Student: The target is the N-terminal domain of Arabidopsis thaliana glutathione S-transferase U25: DEVILLDFWPSMFGMRTRIALEEKNVKFDYREQDLWNKSPILLEMNPVHKKIPVLIHNGNPVCESLIQIEYIDEVWPSKT

The starting minibinder is: QILRYLRRVAFMGRQKLYMLEFKPPEHVKSRVDERDIQRLASIARRIISAAERGDYRETERLIEEYERLFDEVFQ

Predicted complex (target, then binder):
Amino acid sequence: DEVILLDFWPSMFGMRTRIALEEKNVKFDYREQDLWNKSPILLEMNPVHKKIPVLIHNGNPVCESLIQIEYIDEVWPSKT
Amino acid sequence: QILRYLRRVAFMGRQKLYMLEFKPPEHVKSRVDERDIQRLASIARRIISAAERGDYRETERLIEEYERLFDEVFQ
Repeated sequence: DEVILLDFWPSMFGMRTRIALEEKNVKFDYREQDLWNKSPILLEMNPVHKKIPVLIHNGNPVCESLIQIEYIDEVWPSKT
Repeated sequence: QILRYLRRVAFMGRQKLYMLEFKPPEHVKSRVDERDIQRLASIARRIISAAERGDYRETERLIEEYERLFDEVFQ
């Protein structure tokens, strides 16, 4: 599985998703975003709000940190 | 549920927050005051401490304080 997280290191929203992934022992590619110069992938994957965090799983974006946490629980359920 | 998440922040965030060091990358240093970074770091440590004590109302208040300062600093 390919798991990418578009994030910004001091964001409390991104921290929620980072902690969820780490708790499930999911290997992911952390991609630090420049909020003053938003990357093309960020604009493509979250075009409505253009915000981090964005969880990309096998090319499919999941936006909003609380939705990401629920998604992670569903996809990797037994690692509590 | 946000409260269950906050409790997990205390368990997992201690290692991750302390290991992160709140060290801004170069592109951030030219745009923000180091004092504001240290204020955010201070609140983050207080969040962890409150969550460890089981004081989840204080934890939630501190997260809101962090988010307000975050918005002011990074606009």

Tutor: Every structure and outcome here is a computed prediction, not a laboratory measurement.

Student: Round one is K16S+E67L. Binder Lys16 and Glu67 form salt bridges with target Glu22 and Arg16, respectively. Which way does affinity shift?

Tutor: Downward, in the prediction, so the starting design remains our best, the incumbent. No reliable pose emerges. Removing both bridges may be responsible, but the mutations' effects cannot be separated.

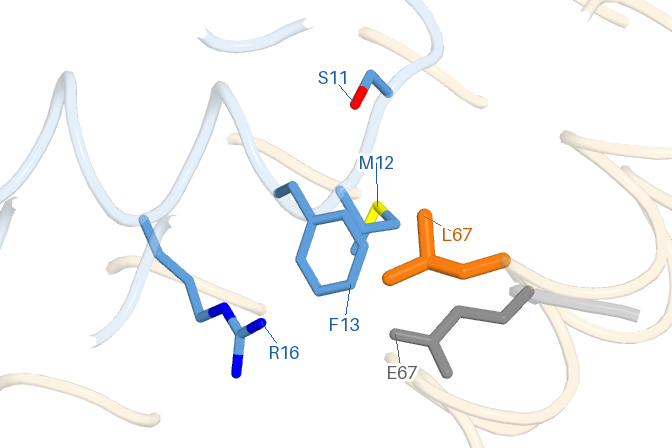
E67L beside target Ser11, Met12, Phe13 and Arg16, with the old side chain gray, the new orange and the target blue. The close-ups each come from a single predicted structure, whose polar contacts are dashed; the text goes by what most predictions agree on, which may be fewer bonds.

Student: Binder Val9 only grazes target Ile19. Does V9W leave binding unchanged?

Tutor: Yes, predicted binding is similar, and valine stays. Tryptophan reaches target Met12, Met15 and Ile19, but packing lost elsewhere may offset that.

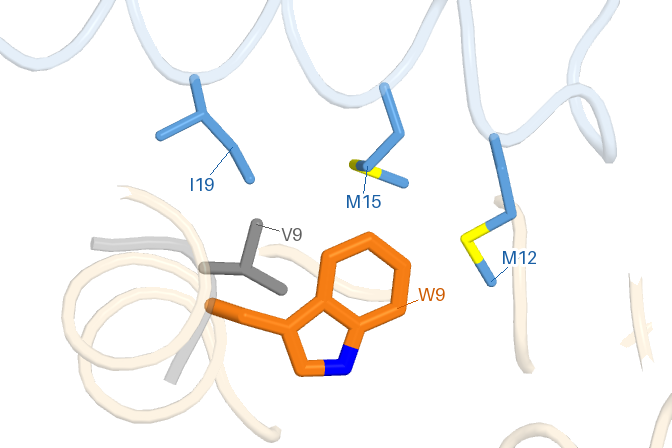
V9W with target Met12, Met15 and Ile19.

Student: Binder Met12 rests against target Ile19 and Glu22. Does M12L strengthen the hold?

Tutor: No, modelled binding stays roughly level, so methionine remains. The pose shifts and leucine meets target Ile19, Ala20 and Glu23, apparently an even trade.

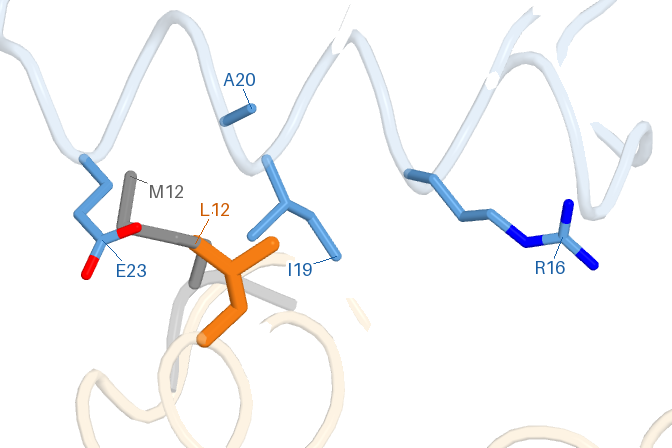
M12L with target Arg16, Ile19, Ala20 and Glu23, the old binder overlaid on the new pose.

Student: Binder Arg8 makes a salt bridge to target Glu23. Is R8K a gain, loss or wash?

Tutor: A predicted wash, and it is not kept. Lysine lies against target Ile19, while binder Arg4 takes over the bridge, which may compensate.

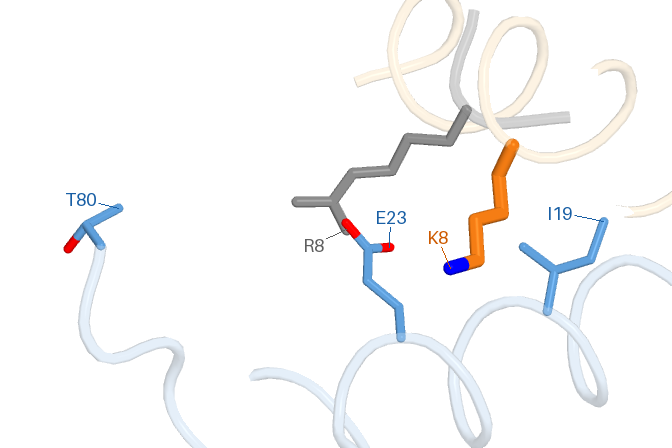
R8K with target Ile19, Glu23 and Thr80.

Student: Binder Tyr66 touches target Pro10 and Met12 and hydrogen-bonds to the Pro10 backbone. Will Y66W let the binder engage more strongly?

Tutor: Yes, far more strongly by prediction, making this the incumbent. Tryptophan keeps the same contacts, but the pose shifts, bringing binder Arg4 to target Glu23 and binder Tyr5 to target Ile19. The benefit may come from that repositioning.

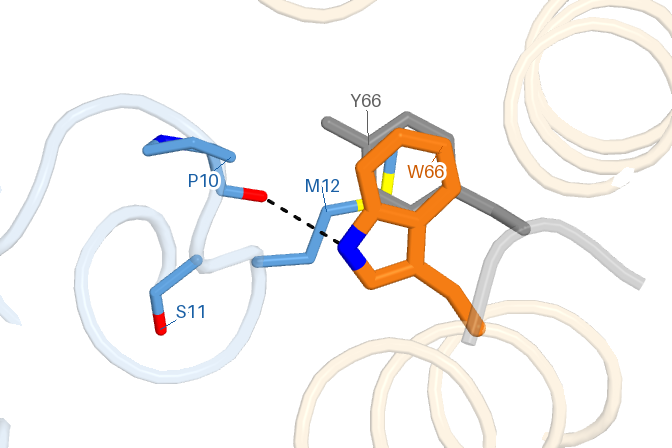
Y66W with target Pro10, Ser11 and Met12.

Student: Binder Phe74 nestles among target Phe8, Pro10 and Trp36. Where does F74Y move affinity?

Tutor: Predicted affinity drops sharply, so phenylalanine stays. Tyrosine keeps both aromatic partners but loses Pro10. Its hydroxyl may be awkward in this nonpolar patch.

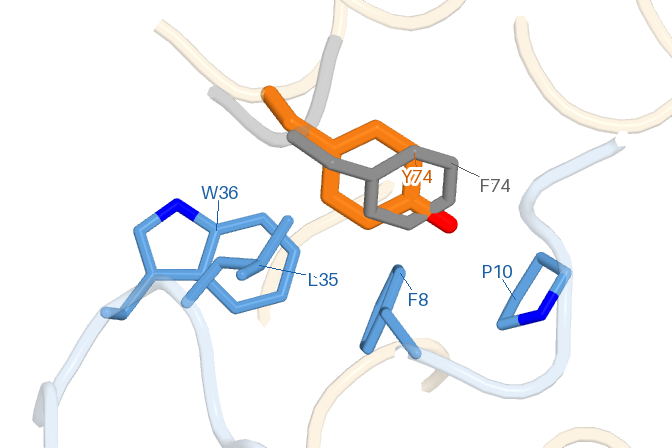
F74Y with target Phe8, Pro10, Leu35 and Trp36.

Student: Binder Val9 now touches target Met15, and binder Phe70 contacts target Phe8, Pro10, Ser11, Leu35 and Ile52. Is binding unchanged by V9A+F70W?

Tutor: No, computed binding falls steeply, and the pair is dropped. The pose is uncertain. Alanine may give up packing, or tryptophan may overcrowd a snug site.

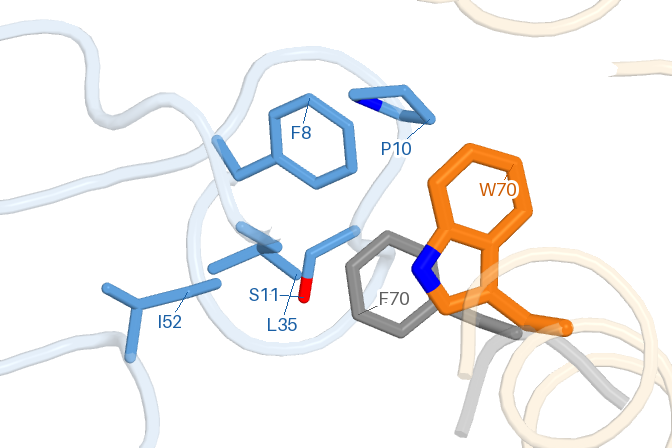
F70W with target Phe8, Pro10, Ser11, Leu35 and Ile52.

Student: Binder Met12 now lies across target Met15, Arg18 and Ile19. Does M12E tighten the grip?

Tutor: No, predicted binding is much weaker, so the incumbent stands. Glutamate still touches Met15 and Ile19 and bridges to Arg18, but sits near target Glu22. Repulsion and partial burial of a charge probably outweigh the bridge.

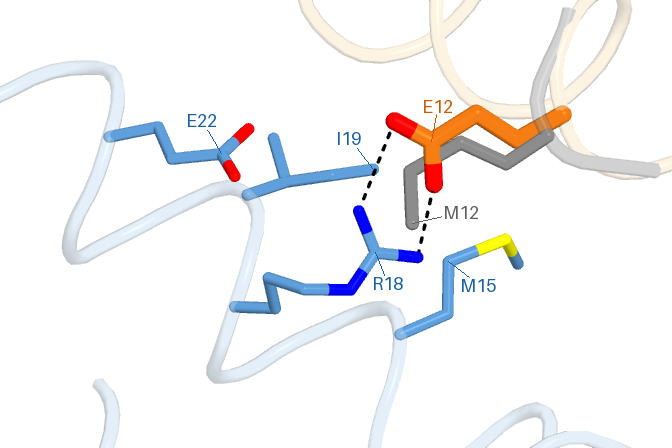
M12E with target Met15, Arg18, Ile19 and Glu22.

Student: Binder Arg4 leans on target Glu23 and forms a salt bridge with it. R4Y: gain, loss or wash?

Tutor: A predicted loss, so arginine stays. Tyrosine still touches Glu23 but cannot pair with its charge, suggesting the bridge matters.

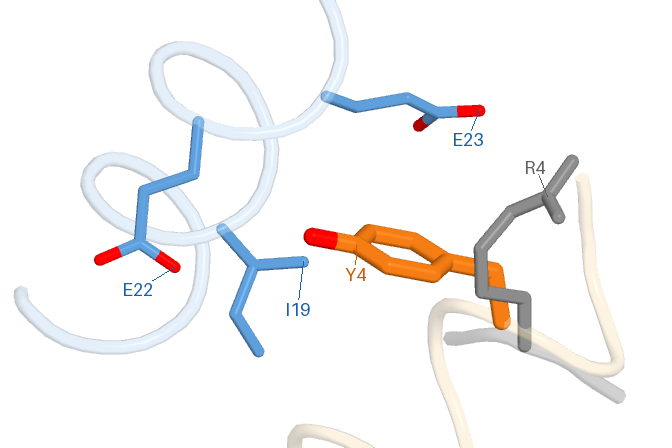
R4Y with target Ile19, Glu22 and Glu23.

Student: Binder Trp66 contacts target Pro10 and Met12, while binder Phe70 sits among target Phe8, Pro10, Ser11, Leu35 and Ile52. Will W66Y+F70W engage the target more strongly?

Tutor: No, far less strongly in the model, and neither is kept. There is no dependable pose. F70W has now appeared in two large losses, which casts suspicion on its bulk without isolating it.

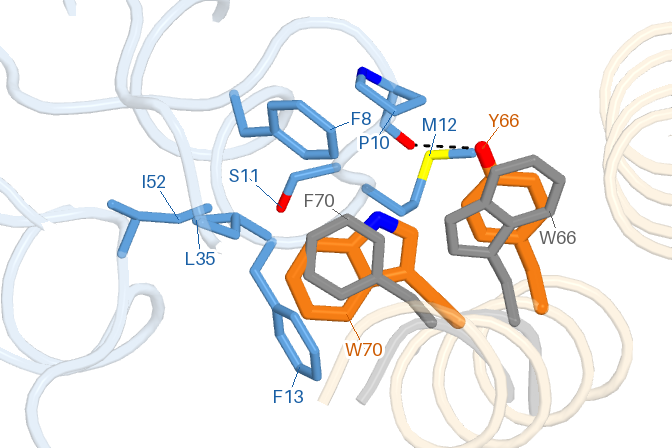
W66Y+F70W with target Phe8, Pro10, Ser11, Met12, Phe13, Leu35 and Ile52.

Student: Binder Lys23, in a loop, has no steady partner, and binder Arg31 lies against target Trp36. Which way does K23R+R31H shift affinity?

Tutor: Upward, by prediction, and both join the incumbent. Arg23 also lacks a steady partner, His31 keeps the Trp36 contact, and binder Lys16 picks up target Trp9 and Pro10. Histidine's ring may suit tryptophan, but neither mutation can be credited alone.

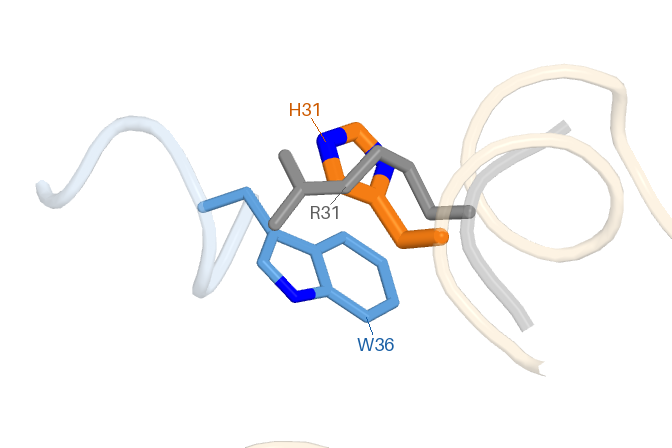
R31H with target Trp36.

Student: Binder Val9 and His31 touch target Met15 and Trp36, respectively. Does V9S+H31E leave binding as it is?

Tutor: No, expected binding goes far down, and the incumbent holds. The binder cannot be placed with confidence. Both mutations put more water-loving groups against hydrophobic partners, so either could be at fault.

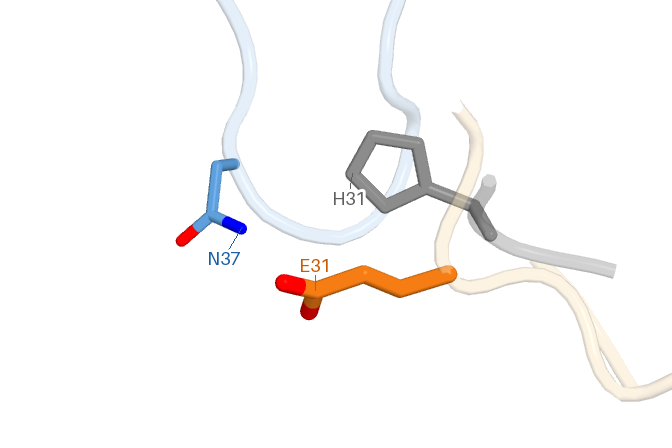
H31E with target Asn37, the old binder overlaid on the new pose.

Student: Binder Leu20 presses against target Trp9. Does L20Y strengthen binding?

Tutor: No, it is predicted to be much weaker, so leucine stays. Tyrosine moves to target Pro10 and hydrogen-bonds to its backbone, while binder Pro25 also loses Trp9. The new bond seemingly cannot repay the disturbed packing.

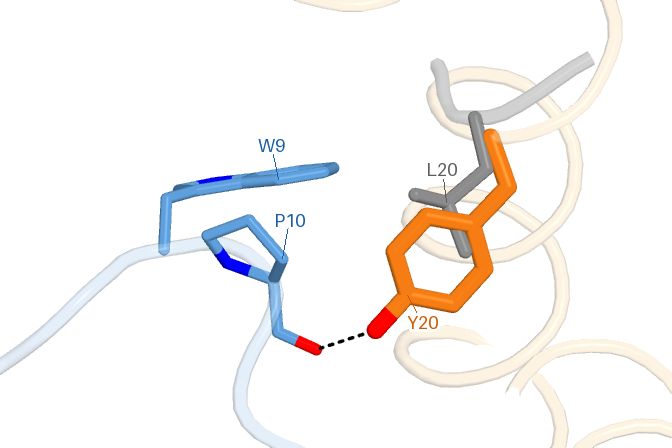
L20Y with target Trp9 and Pro10.

Student: Binder Tyr5 rests on target Ile19. A quick check on Y5M: gain, loss or wash?

Tutor: A computed wash, leaving tyrosine in place. Methionine only brushes Ile19, so that contact probably contributes little.

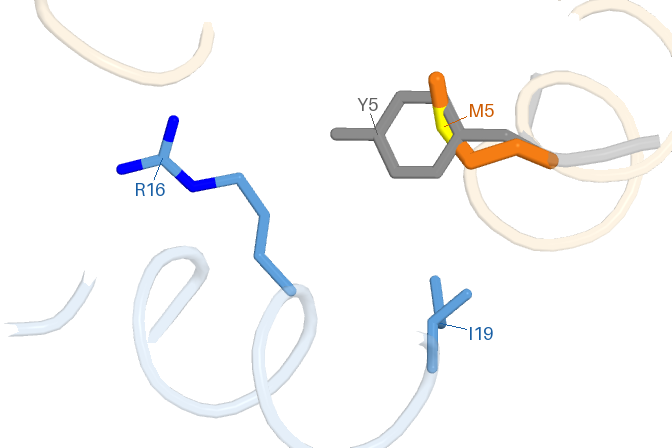
Y5M with target Arg16 and Ile19.

Student: Binder Pro24, in the loop, has no lasting target contact in the incumbent. Will P24L help the binder engage more strongly?

Tutor: Yes, the prediction is stronger, and the mutation is carried forward. Leucine reaches target Trp9, plausibly covering more of its ring with nonpolar surface.

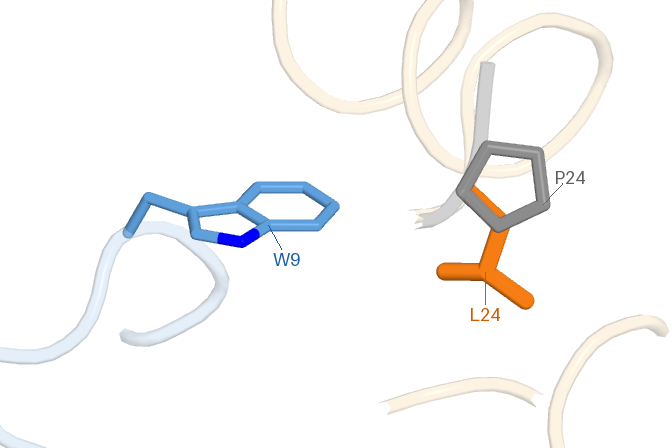
P24L with target Trp9.

Student: Binder Trp66 still touches target Pro10 and Met12, with a hydrogen bond to the Pro10 backbone. Where does W66Y alone send affinity?

Tutor: Predicted affinity rises, so tyrosine returns to the incumbent. It makes the same contacts, which therefore do not explain the reversal from round five. The preferred ring may depend on the mutations adopted since.

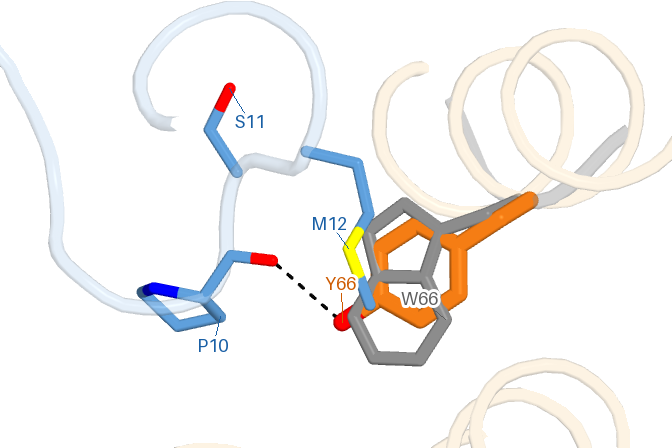
W66Y with target Pro10, Ser11 and Met12.

Student: Binder Glu67 hydrogen-bonds to target Ser11 and the backbone of target Met12 and Phe13. Does E67M leave binding unchanged?

Tutor: Yes, about unchanged in the model, and glutamate stays. Methionine lies against all three residues, so packing may substitute for the hydrogen bonds.

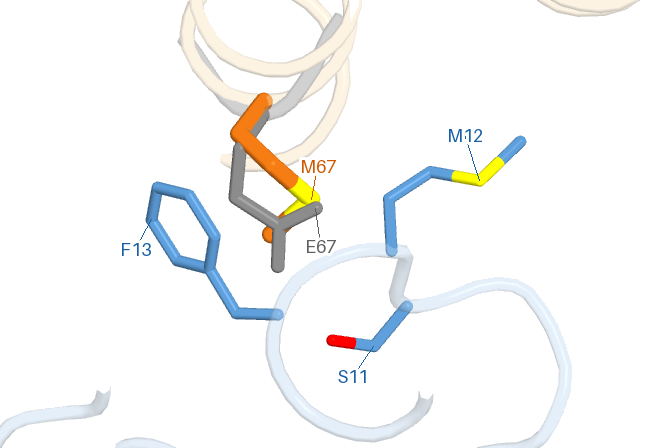
E67M with target Ser11, Met12 and Phe13.

Student: Binder Met19 touches target Trp9. Does M19L strengthen the hold?

Tutor: No, predicted binding stays about where it is, and methionine remains. Leucine also meets Trp9, suggesting either nonpolar side chain serves.

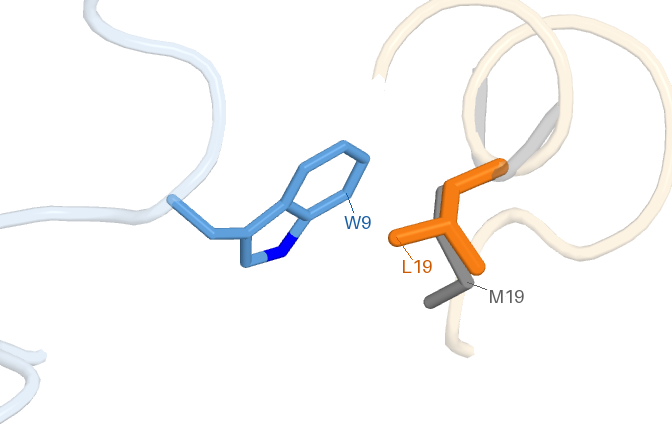
M19L with target Trp9.

Student: Which design comes out best overall?

Tutor: The one carrying K23R+P24L+R31H. Its interface is confidently modelled, and it is predicted to bind far better than the start: QILRYLRRVAFMGRQKLYMLEFRLPEHVKSHVDERDIQRLASIARRIISAAERGDYRETERLIEEYERLFDEVFQ

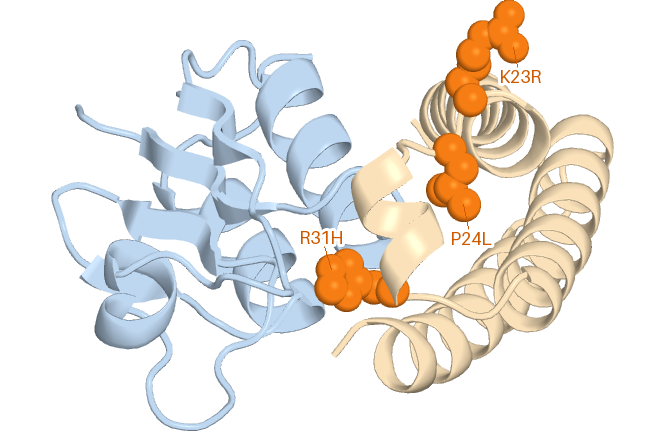
The final complex, with the target pale blue, the binder pale orange and the K23R+P24L+R31H side chains as orange spheres.

Student: What does this target want from a binder?

Tutor: The predictions favor nonpolar cover for its loops. Binder Met19, Leu20, Leu24 and Pro25 gather around target Trp9, while binder Val28, His31 and Val32 meet target Trp36. On the binder's fourth helix, Phe70 and Phe74 share target Phe8. Binder position 66 suits an aromatic ring that can hydrogen-bond to the backbone of target Pro10, with tyrosine or tryptophan preferred according to context.

Along the target's helix, they favor a nonpolar side chain at binder position 12, near target Ile19, and a positive charge at position 4 for target Glu23. Binder positions 5, 8, 9, 19 and 67 each tolerate a substitution.

They disfavor a negative charge at binder position 12 and tyrosine at 4, 20 or 74. With less certainty, because these mutations come only in pairs, they also argue against tryptophan at 70, removing the charges at 16 and 67 together, and combining serine at 9 with glutamate at 31.